Designing an antibody Fv against ribosomal protein uL24

The target was large ribosomal subunit protein uL24 from the PVC group: MASIKKGDEVIVIAGDHKGSKGKILQVFRAKNRVIVEGVNLIKKHERKSQDNPEGSIVERESSIHYSNVKLVN

The starting Fv, numbered sequentially along each chain, was: VH: QVQLQESGPGLVKPSETLSLTCTVSGGSIRNHAWSWVRQPPGKGLEWIGYIHNADITDYNPSLKSRLTISVDMSKSQFSLTLSSATAADTAVYYCARDTDDEESNAIEYWGQGTLVTVSS VL: DIVMTQSPLSLPVTPGEPASISCRSSQSFLSKYFPPQVAWYLQKPGQSPQLLIYLVSKRASGVPDRFSGSGSGTDFTLKISRVEAEDVGVYYCMQSDEPPDTFGQGTRLEIK

Structure prediction before any mutation:
């Protein structure tokens, strides 16, 4: 991802979250998706697993396609 | 199963361009991230960069000024060129496909590797 | 660049015994809710690297359950509960949280 990197400030320019601003928390390059702080928050029921042996309900940002964001100057 | 095979000259003269091609079979070249990684003989691994869908790239800053990664969709190939080669570029070069897990940037499928020697 | 530092660099192991390899990053990975982009690879003699563990603790397809990964912050660990002869090779940790992707220097596991 040549122009958008972790830590960049972006604005959402399309989709359900248009107009929201936030920092890039993560870039997922296989599907060109990004996590933007405070954008697309969902509640996720995490089952018990090797990664989460107790299970939990967490709220976190879900990814959006990088084409929905633009760098803020 | 996706399979990756590196090809290209095994010997490159100093100051010339190192050029390699990775042929992808057993799967689509579209909609995946494709990586190059190299390993100097007897040493560790160095990430070179990746390309996705012919238009999204990220290159190791240490190589960026000399490096181009490209995709030929019609041939199911992606390629590496590294200009102004030096002896420090002598390495086994691996092409690879990143995982399809949406939340992972791991490199999952690797070619067998090809040694490129930069020498007079 | 994020530096990944492995220890030990050489690990002689008796077959059937556990093994543990440490990897430390030069900086902590952001977000308490997202697994760090830390992976482990095995390069068997004469072979290409193969993915063992990704997202700190997830095993790749076909990887035996004697391999496990853990860690957070800057400290990550690969464990092998019982080493087998086929586990010989060089182990690398890798981060892909922040470009460029960087590997540890490798840990050579040998049967003694």
């Amino acid at each position: 991802m040549a122009s958008i990197k972790k830590g960049d400030e972006v604005i959402v320019i399309a989709g359900d979250h248009k107009g929201s601003k936030g920092k890039i928390l993560q870039v997922f390059r296989a599907k060109n998706r990004v996590i933007v702080e405070g954008v697309n928050l969902i509640k996720k029921h995490e089952r018990k697993s090797q990664d989460n042996p107790e299970g939990s309900i967490v709220e976190r940002e879900s990814s959006i396609h990088y084409s929905n964001v633009k760098l803020v100057n | 199963q996706v399979q990756l095979q590196e090809s290209g000259p095994g010997l490159v003269k100093p100051s010339e361009t190192l050029s390699l091609t990775c042929t992808v079979s057993g799967g689509s070249i579209r909609n995946h991230a494709w990586s190059w990684v190299r390993q100097p003989p007897g040493k560790g691994l160095e990430w070179i960069g990746y390309i996705h869908n012919a238009d999204i790239t990220d290159y190791n800053p240490s190589l960026k000024s000399r490096l181009t990664i490209s995709v030929d969709m019609s041939k199911s190939q992606f390629s590496l060129t590294l200009s102004s080669a030096t002896a420090a570029d002598t390495a086994v070069y691996y092409c690879a496909r990143d995982t399809d897990d949406e939340e992972s940037n791991a490199i999952e499928y690797w070619g067998q590797g090809t040694l490129v020697t930069v020498s007079s | 660049d994020i530096v990944m530092t492995q220890s030990p660099l050489s690990l002689p192991v008796t077959p059937g015994e556990p093994a543990s390899i440490s990897c430390r990053s030069s900086q902590s990975f952001l977000s308490k809710y997202f697994p760090p982009q830390v992976a482990w690879y095995l390069q068997k003699p004469g072979q290409s690297p193969q993915l063992l563990i990704y997202l700190v603790s997830k095993r790749a397809s076909g990887v035996p359950d004697r391999f496990s990964g853990s860690g957070s912050g800057t400290d990550f660990t690969l464990k092998i509960s019982r080493v087998e002869a086929e586990d010989v090779g060089v182990y690398y940790c890798m981060q892909s949280d922040e470009p460029p992707d960087t590997f540890g220097q490798g840990t050579r596991l040998e049967i003694k």

The structures and the effects on binding are all computational predictions and have not been measured experimentally.

1. Heavy D58->E / light L30->M was neither favored nor disfavored by the calculation. The longer acid kept the salt bridge to target K5, and neither side chain at light 30 made a lasting contact. The starting Fv remained the template.

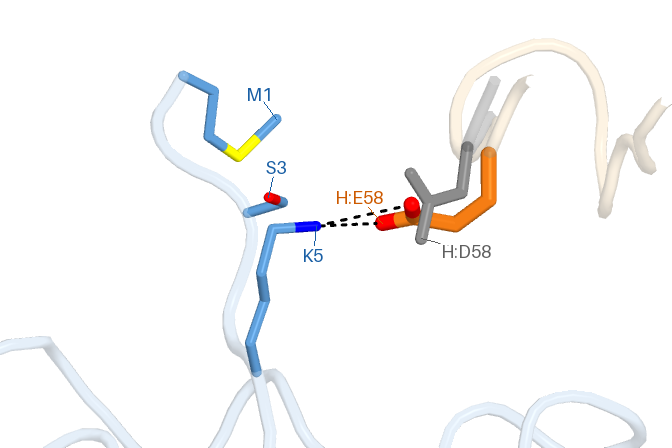
Heavy D58->E near target M1, S3 and K5, with the old side chain gray, the new one orange and target residues blue. Dashes in these pictures mark polar contacts in a single prediction; the text goes by what most predictions agree on, which may be fewer bonds.

2. Heavy D98->Q / S104->F / I107->E was strongly disfavored. Heavy D98 had formed a salt bridge with target R29, while heavy S104 and I107 had only grazed target residues 28 to 30. The mutant could not be placed reliably on the target, so the responsible substitution stayed unknown.

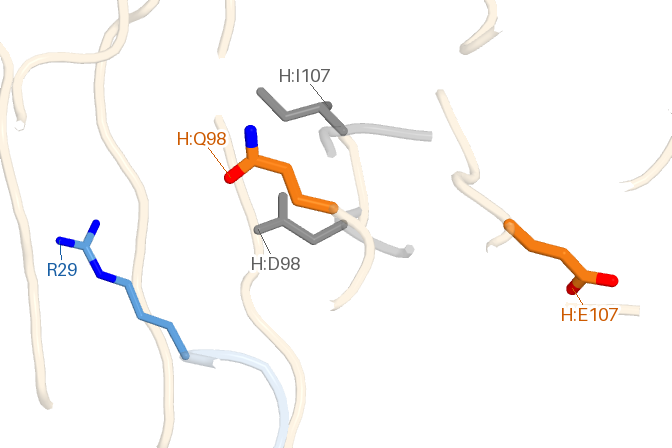
Heavy D98->Q / I107->E with target R29.

3. Heavy H52->Y / E102->F / N105->K was disfavored by a wide margin and gave no trustworthy complex. Heavy H52 had hydrogen-bonded to target N32 and the A30 backbone, and heavy N105 to the backbone of target V27 and R29; heavy E102 was peripheral. Such bonds need precise spacing, which larger side chains may have upset.

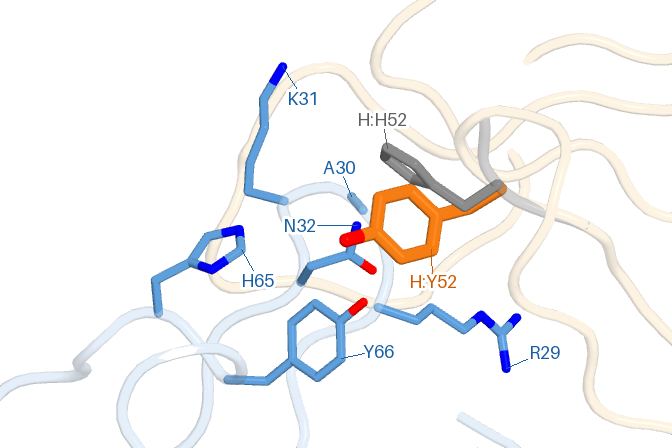
Heavy H52->Y overlaid on the template's pose, near target R29, A30, N32 and Y66.

4. With heavy D98->T / N105->L / light L30->A / Y33->F, the calculation strongly disfavored the mutant, leaving its binding mode unresolved. Threonine lacks the charge that paired with target R29, and leucine cannot make asparagine's side-chain hydrogen bonds. Either loss could have mattered, as could altering light Y33, which had rested against target R60.

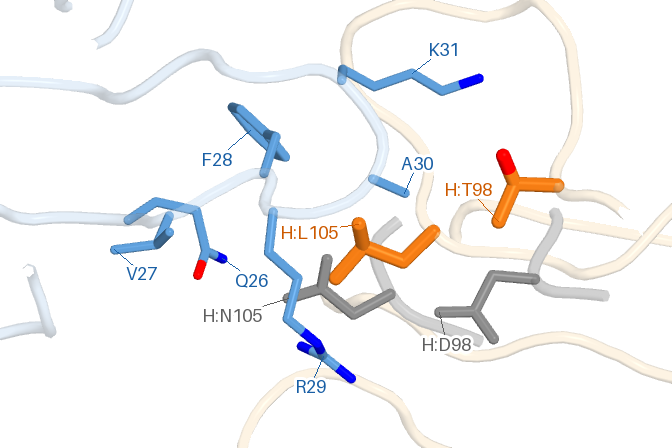
Heavy N105->L / D98->T beside target Q26 through K31.

5. Heavy N105->F / light F34->I was heavily disfavored, with no dependable placement. It removed both the amide that bonded to the target backbone and the light-chain ring lying against target I35 and R60. Their separate costs could not be told apart.

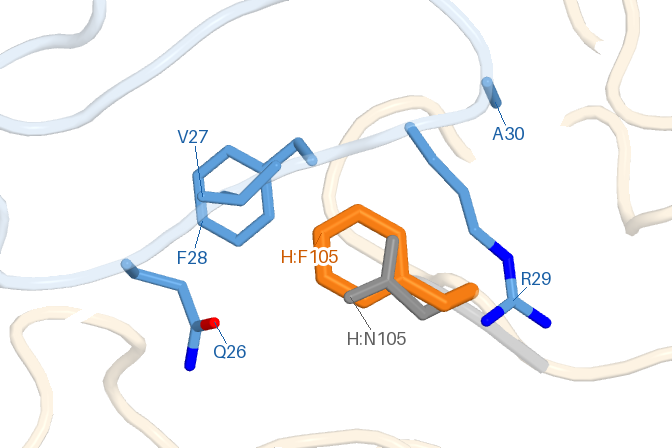
Heavy N105->F overlaid on the template's pose, beside target Q26 through A30.

6. Heavy Y50->R / D98->T came out strongly disfavored, and no convincing complex emerged. Both original residues had engaged target R29, one by packing and one by charge. Putting a cation beside that arginine while removing an acid plausibly created repulsion.

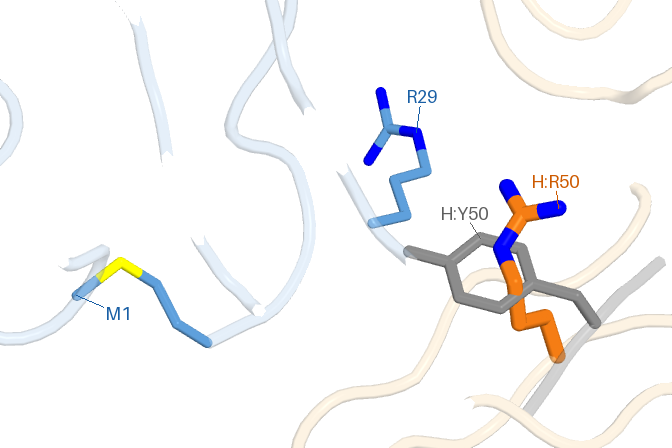
Heavy Y50->R with target M1 and R29.

7. Heavy D98->L / light D101->G was sharply disfavored by the calculation. These two acids had supplied the salt bridges to target R29. The mutant's geometry was uncertain, but leaving that arginine without a countercharge was a likely cost.

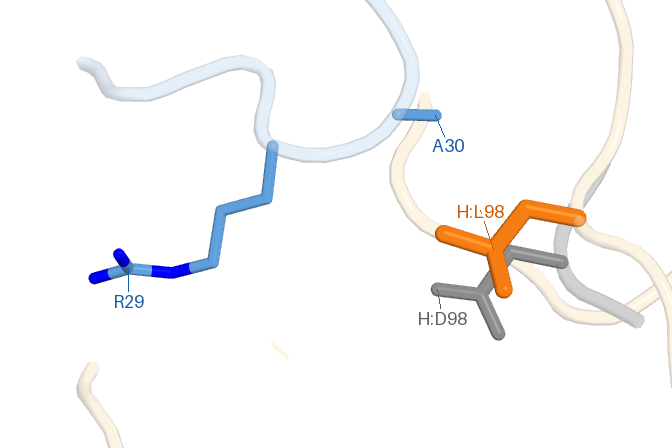
Heavy D98->L with target R29 and A30.

8. Heavy D98->N / light K32->R / Y33->H / F34->Y was favored by the calculation and became the template. Light R32 gained a salt bridge to target E46, where lysine had made no stable contact. Light H33 stayed against target R60, and the ring at light 34 went from touching target I35 and R60 to F28 and I35. Heavy N98 only brushed target R29, so a salt bridge from this position was dispensable here. Heavy H52 also lost its packing on target A30, and heavy N105 its main-chain hydrogen bond to target R29. The light-chain gains may have outweighed these losses, though no substitution was tested alone.

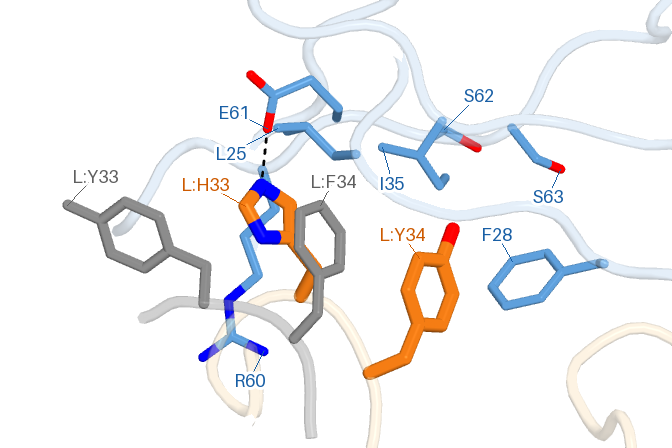
Light F34->Y / Y33->H among target F28, I35, R60 and E61.

9. Heavy Y50->W / light Y34->W / Q37->T was strongly disfavored against the new template and yielded no reliable structure. The tyrosines had packed against target R29 and against target F28 and I35, respectively, while light Q37 skimmed target Q26 and F28. Tryptophan may have been too bulky at either site.

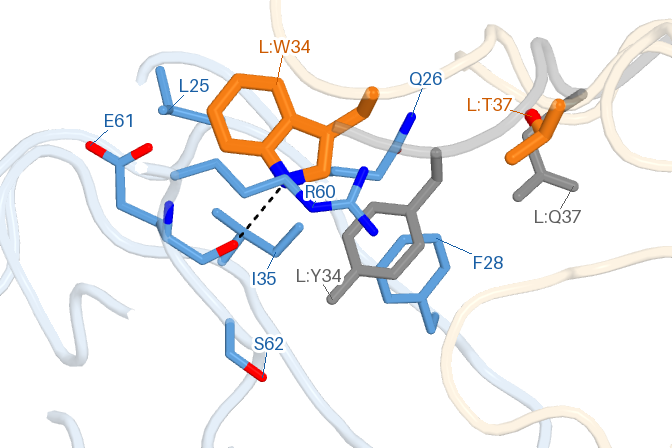
Light Y34->W / Q37->T near target Q26, F28, I35 and R60.

10. For heavy D101->E / light E98->D, the calculation favored the mutant, and both substitutions were carried forward. Heavy 101 still only grazed target A30. The shorter light D98 gave up its packing and salt bridge with target K6, while the backbone of neighboring light D97 gained a hydrogen bond to that lysine. The loop may have settled better, but the contacts did not clearly explain the gain.

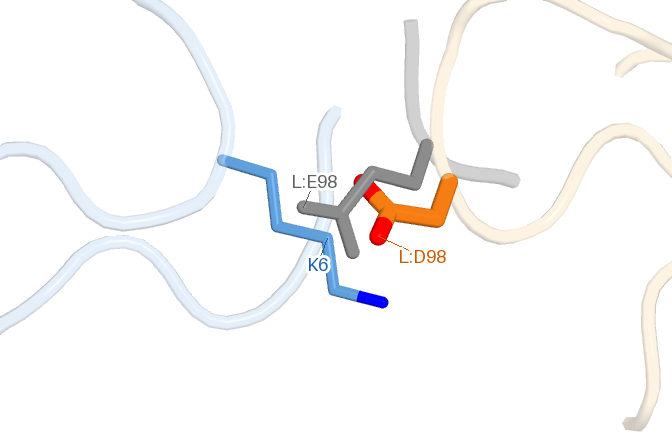
Light E98->D with target K6.

11. Heavy I51->V / light V56->A left the calculation essentially indifferent, and the template stood. Neither position held a steady contact before or after, which probably explains why smaller hydrophobic side chains were tolerated.

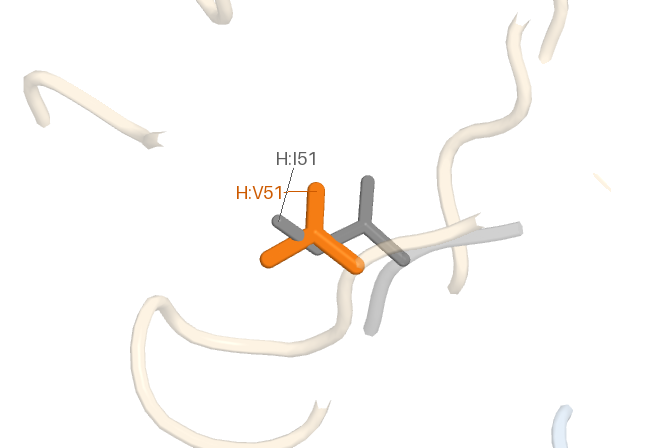
Heavy I51->V, with no target residue near enough to draw.

12. Heavy H52->Y / D55->K / N105->Y was disfavored by a large margin, with no credible placement. Heavy D55 had been marginal, whereas heavy H52 had hydrogen-bonded to target A30 and N32, and heavy N105 to target V27 and R29. Two tyrosines probably fitted poorly so close to the target backbone.

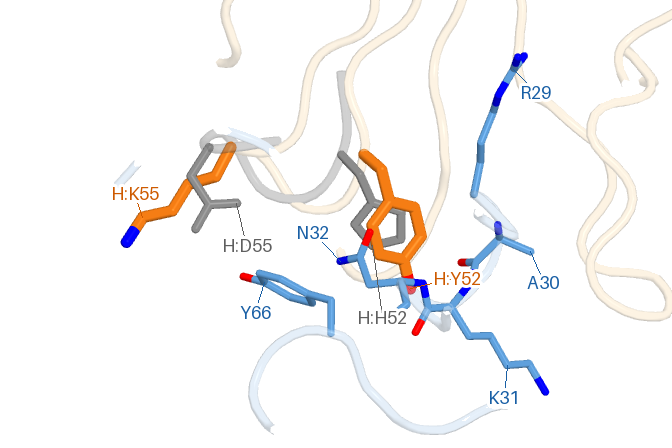
Heavy H52->Y / D55->K overlaid on the template's pose, near target A30, N32 and Y66.

13. Heavy Y50->R / T99->R / light D101->T was strongly disfavored. Target R29 lost its packing with heavy Y50 and A33 and its salt bridge with light D101, and none of the new side chains held a contact. The Fv shifted, bringing heavy H52 against target R29 at the expense of hydrogen bonds to target A30 and N32. A more positive pocket presumably no longer suited the arginine.

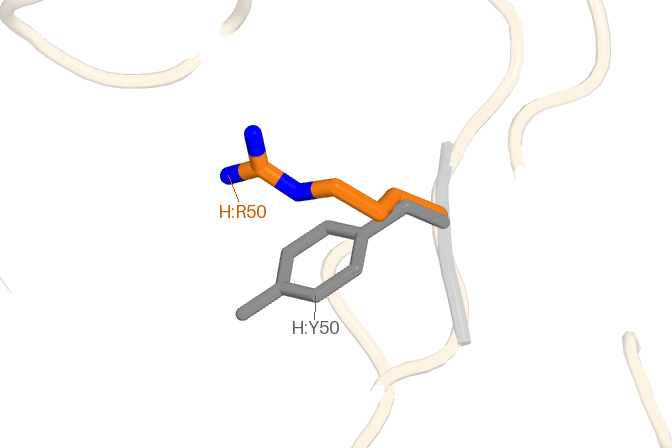
Heavy Y50->R with the template overlaid on the mutant's pose and no target residue near enough to draw.

14. Heavy N53->G / D55->S / D100->Q was favored and became the template. Both aspartates had been making only glancing contacts; now the backbones of heavy S55 and Q100 hydrogen-bonded to target S3 and K31, respectively. Heavy G53 made no lasting contact. Elsewhere, heavy E102 and E103 gained hydrogen bonds to target K31 and S63. These gains apparently outweighed heavy H52 losing its bonds to target A30 and N32, heavy I56 leaving target N32, and heavy K64 approaching the like-charged target K5.

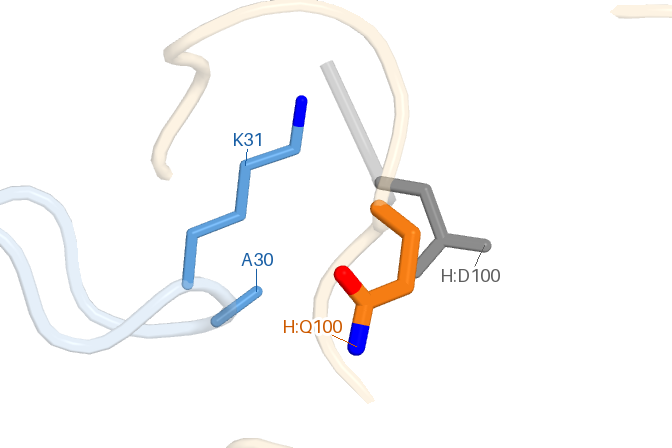
Heavy D100->Q with target A30 and K31.

15. Heavy S55->D / light V38->L / P99->L was disfavored by the calculation. Restoring the aspartate went with losing the hydrogen bond to target S3. Light P99 had grazed target R29; the leucine instead packed against target K5, which lost its packing with heavy D58. Light L38 stayed out of contact. Those losses may have counted for more than the bonds heavy H52 regained to target A30 and N32.

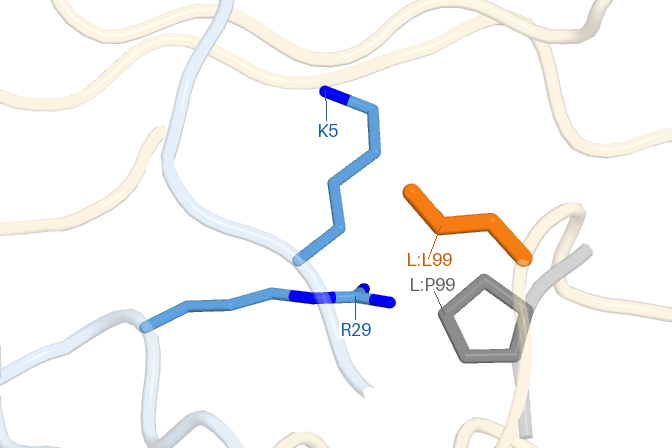
Light P99->L with target K5 and R29.

16. Heavy I56->Q / Q100->F came out about level with the template and was not kept. Heavy Q56 still lay against target Y66, adding contact with target S3 and a hydrogen bond to the target I4 backbone. Heavy F100 retained the main-chain bond to target K31 and added packing on target A30 and K31. Why the extra contacts brought no predicted benefit was unclear.

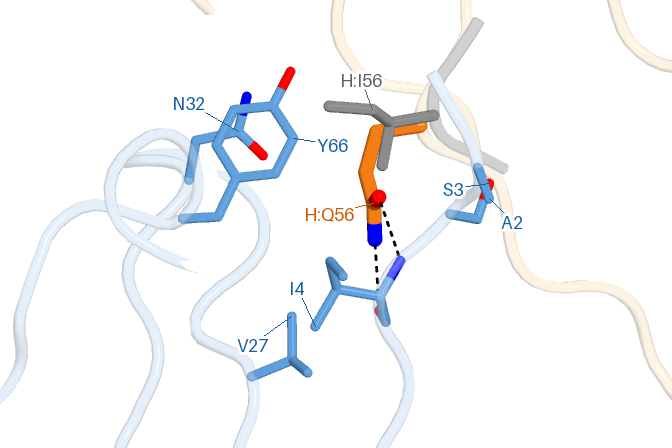
Heavy I56->Q near target S3, I4, N32 and Y66.

The best design was mutant 14, which included the substitutions from mutants 8 and 10. The calculation strongly favored it over the starting Fv and modeled its interface with confidence.

Its sequence was: VH: QVQLQESGPGLVKPSETLSLTCTVSGGSIRNHAWSWVRQPPGKGLEWIGYIHGASITDYNPSLKSRLTISVDMSKSQFSLTLSSATAADTAVYYCARNTQEEESNAIEYWGQGTLVTVSS VL: DIVMTQSPLSLPVTPGEPASISCRSSQSFLSRHYPPQVAWYLQKPGQSPQLLIYLVSKRASGVPDRFSGSGSGTDFTLKISRVEAEDVGVYYCMQSDDPPDTFGQGTRLEIK

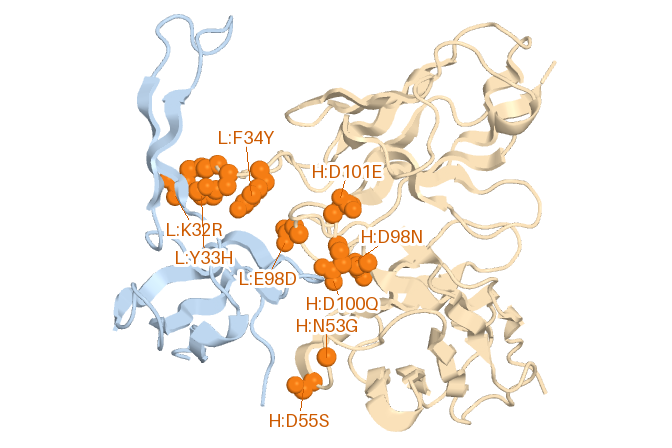
The final complex, with the target pale blue, the Fv pale orange and side chains differing from the start as orange spheres.

The predictions favored enclosing target R29 with small heavy A33, aromatic heavy Y50, acidic light D101 and the compact amide of heavy N105, which bonded to the target backbone. Every mutant replacing any of the last three was strongly disfavored, although each also carried other substitutions. Heavy 98 did not need a charge: asparagine was accepted, while glutamine, threonine and leucine appeared only in disfavored combinations.

Around that center, the predictions favored light Y34 against target F28 and I35, polar light R32 and H33 by target R60 and E61 (the salt-bridge partner of light R32 in the final model), and acidic light D97 at target K6. On the heavy chain, they favored H52 beside target N32, E103 on target F28, and neutral residues at 55 and 100 whose backbones reached target S3 and K31. They argued against adding positive charge near target R29, enlarging heavy 50, 52 or 105, and assuming that more contacts make a better design.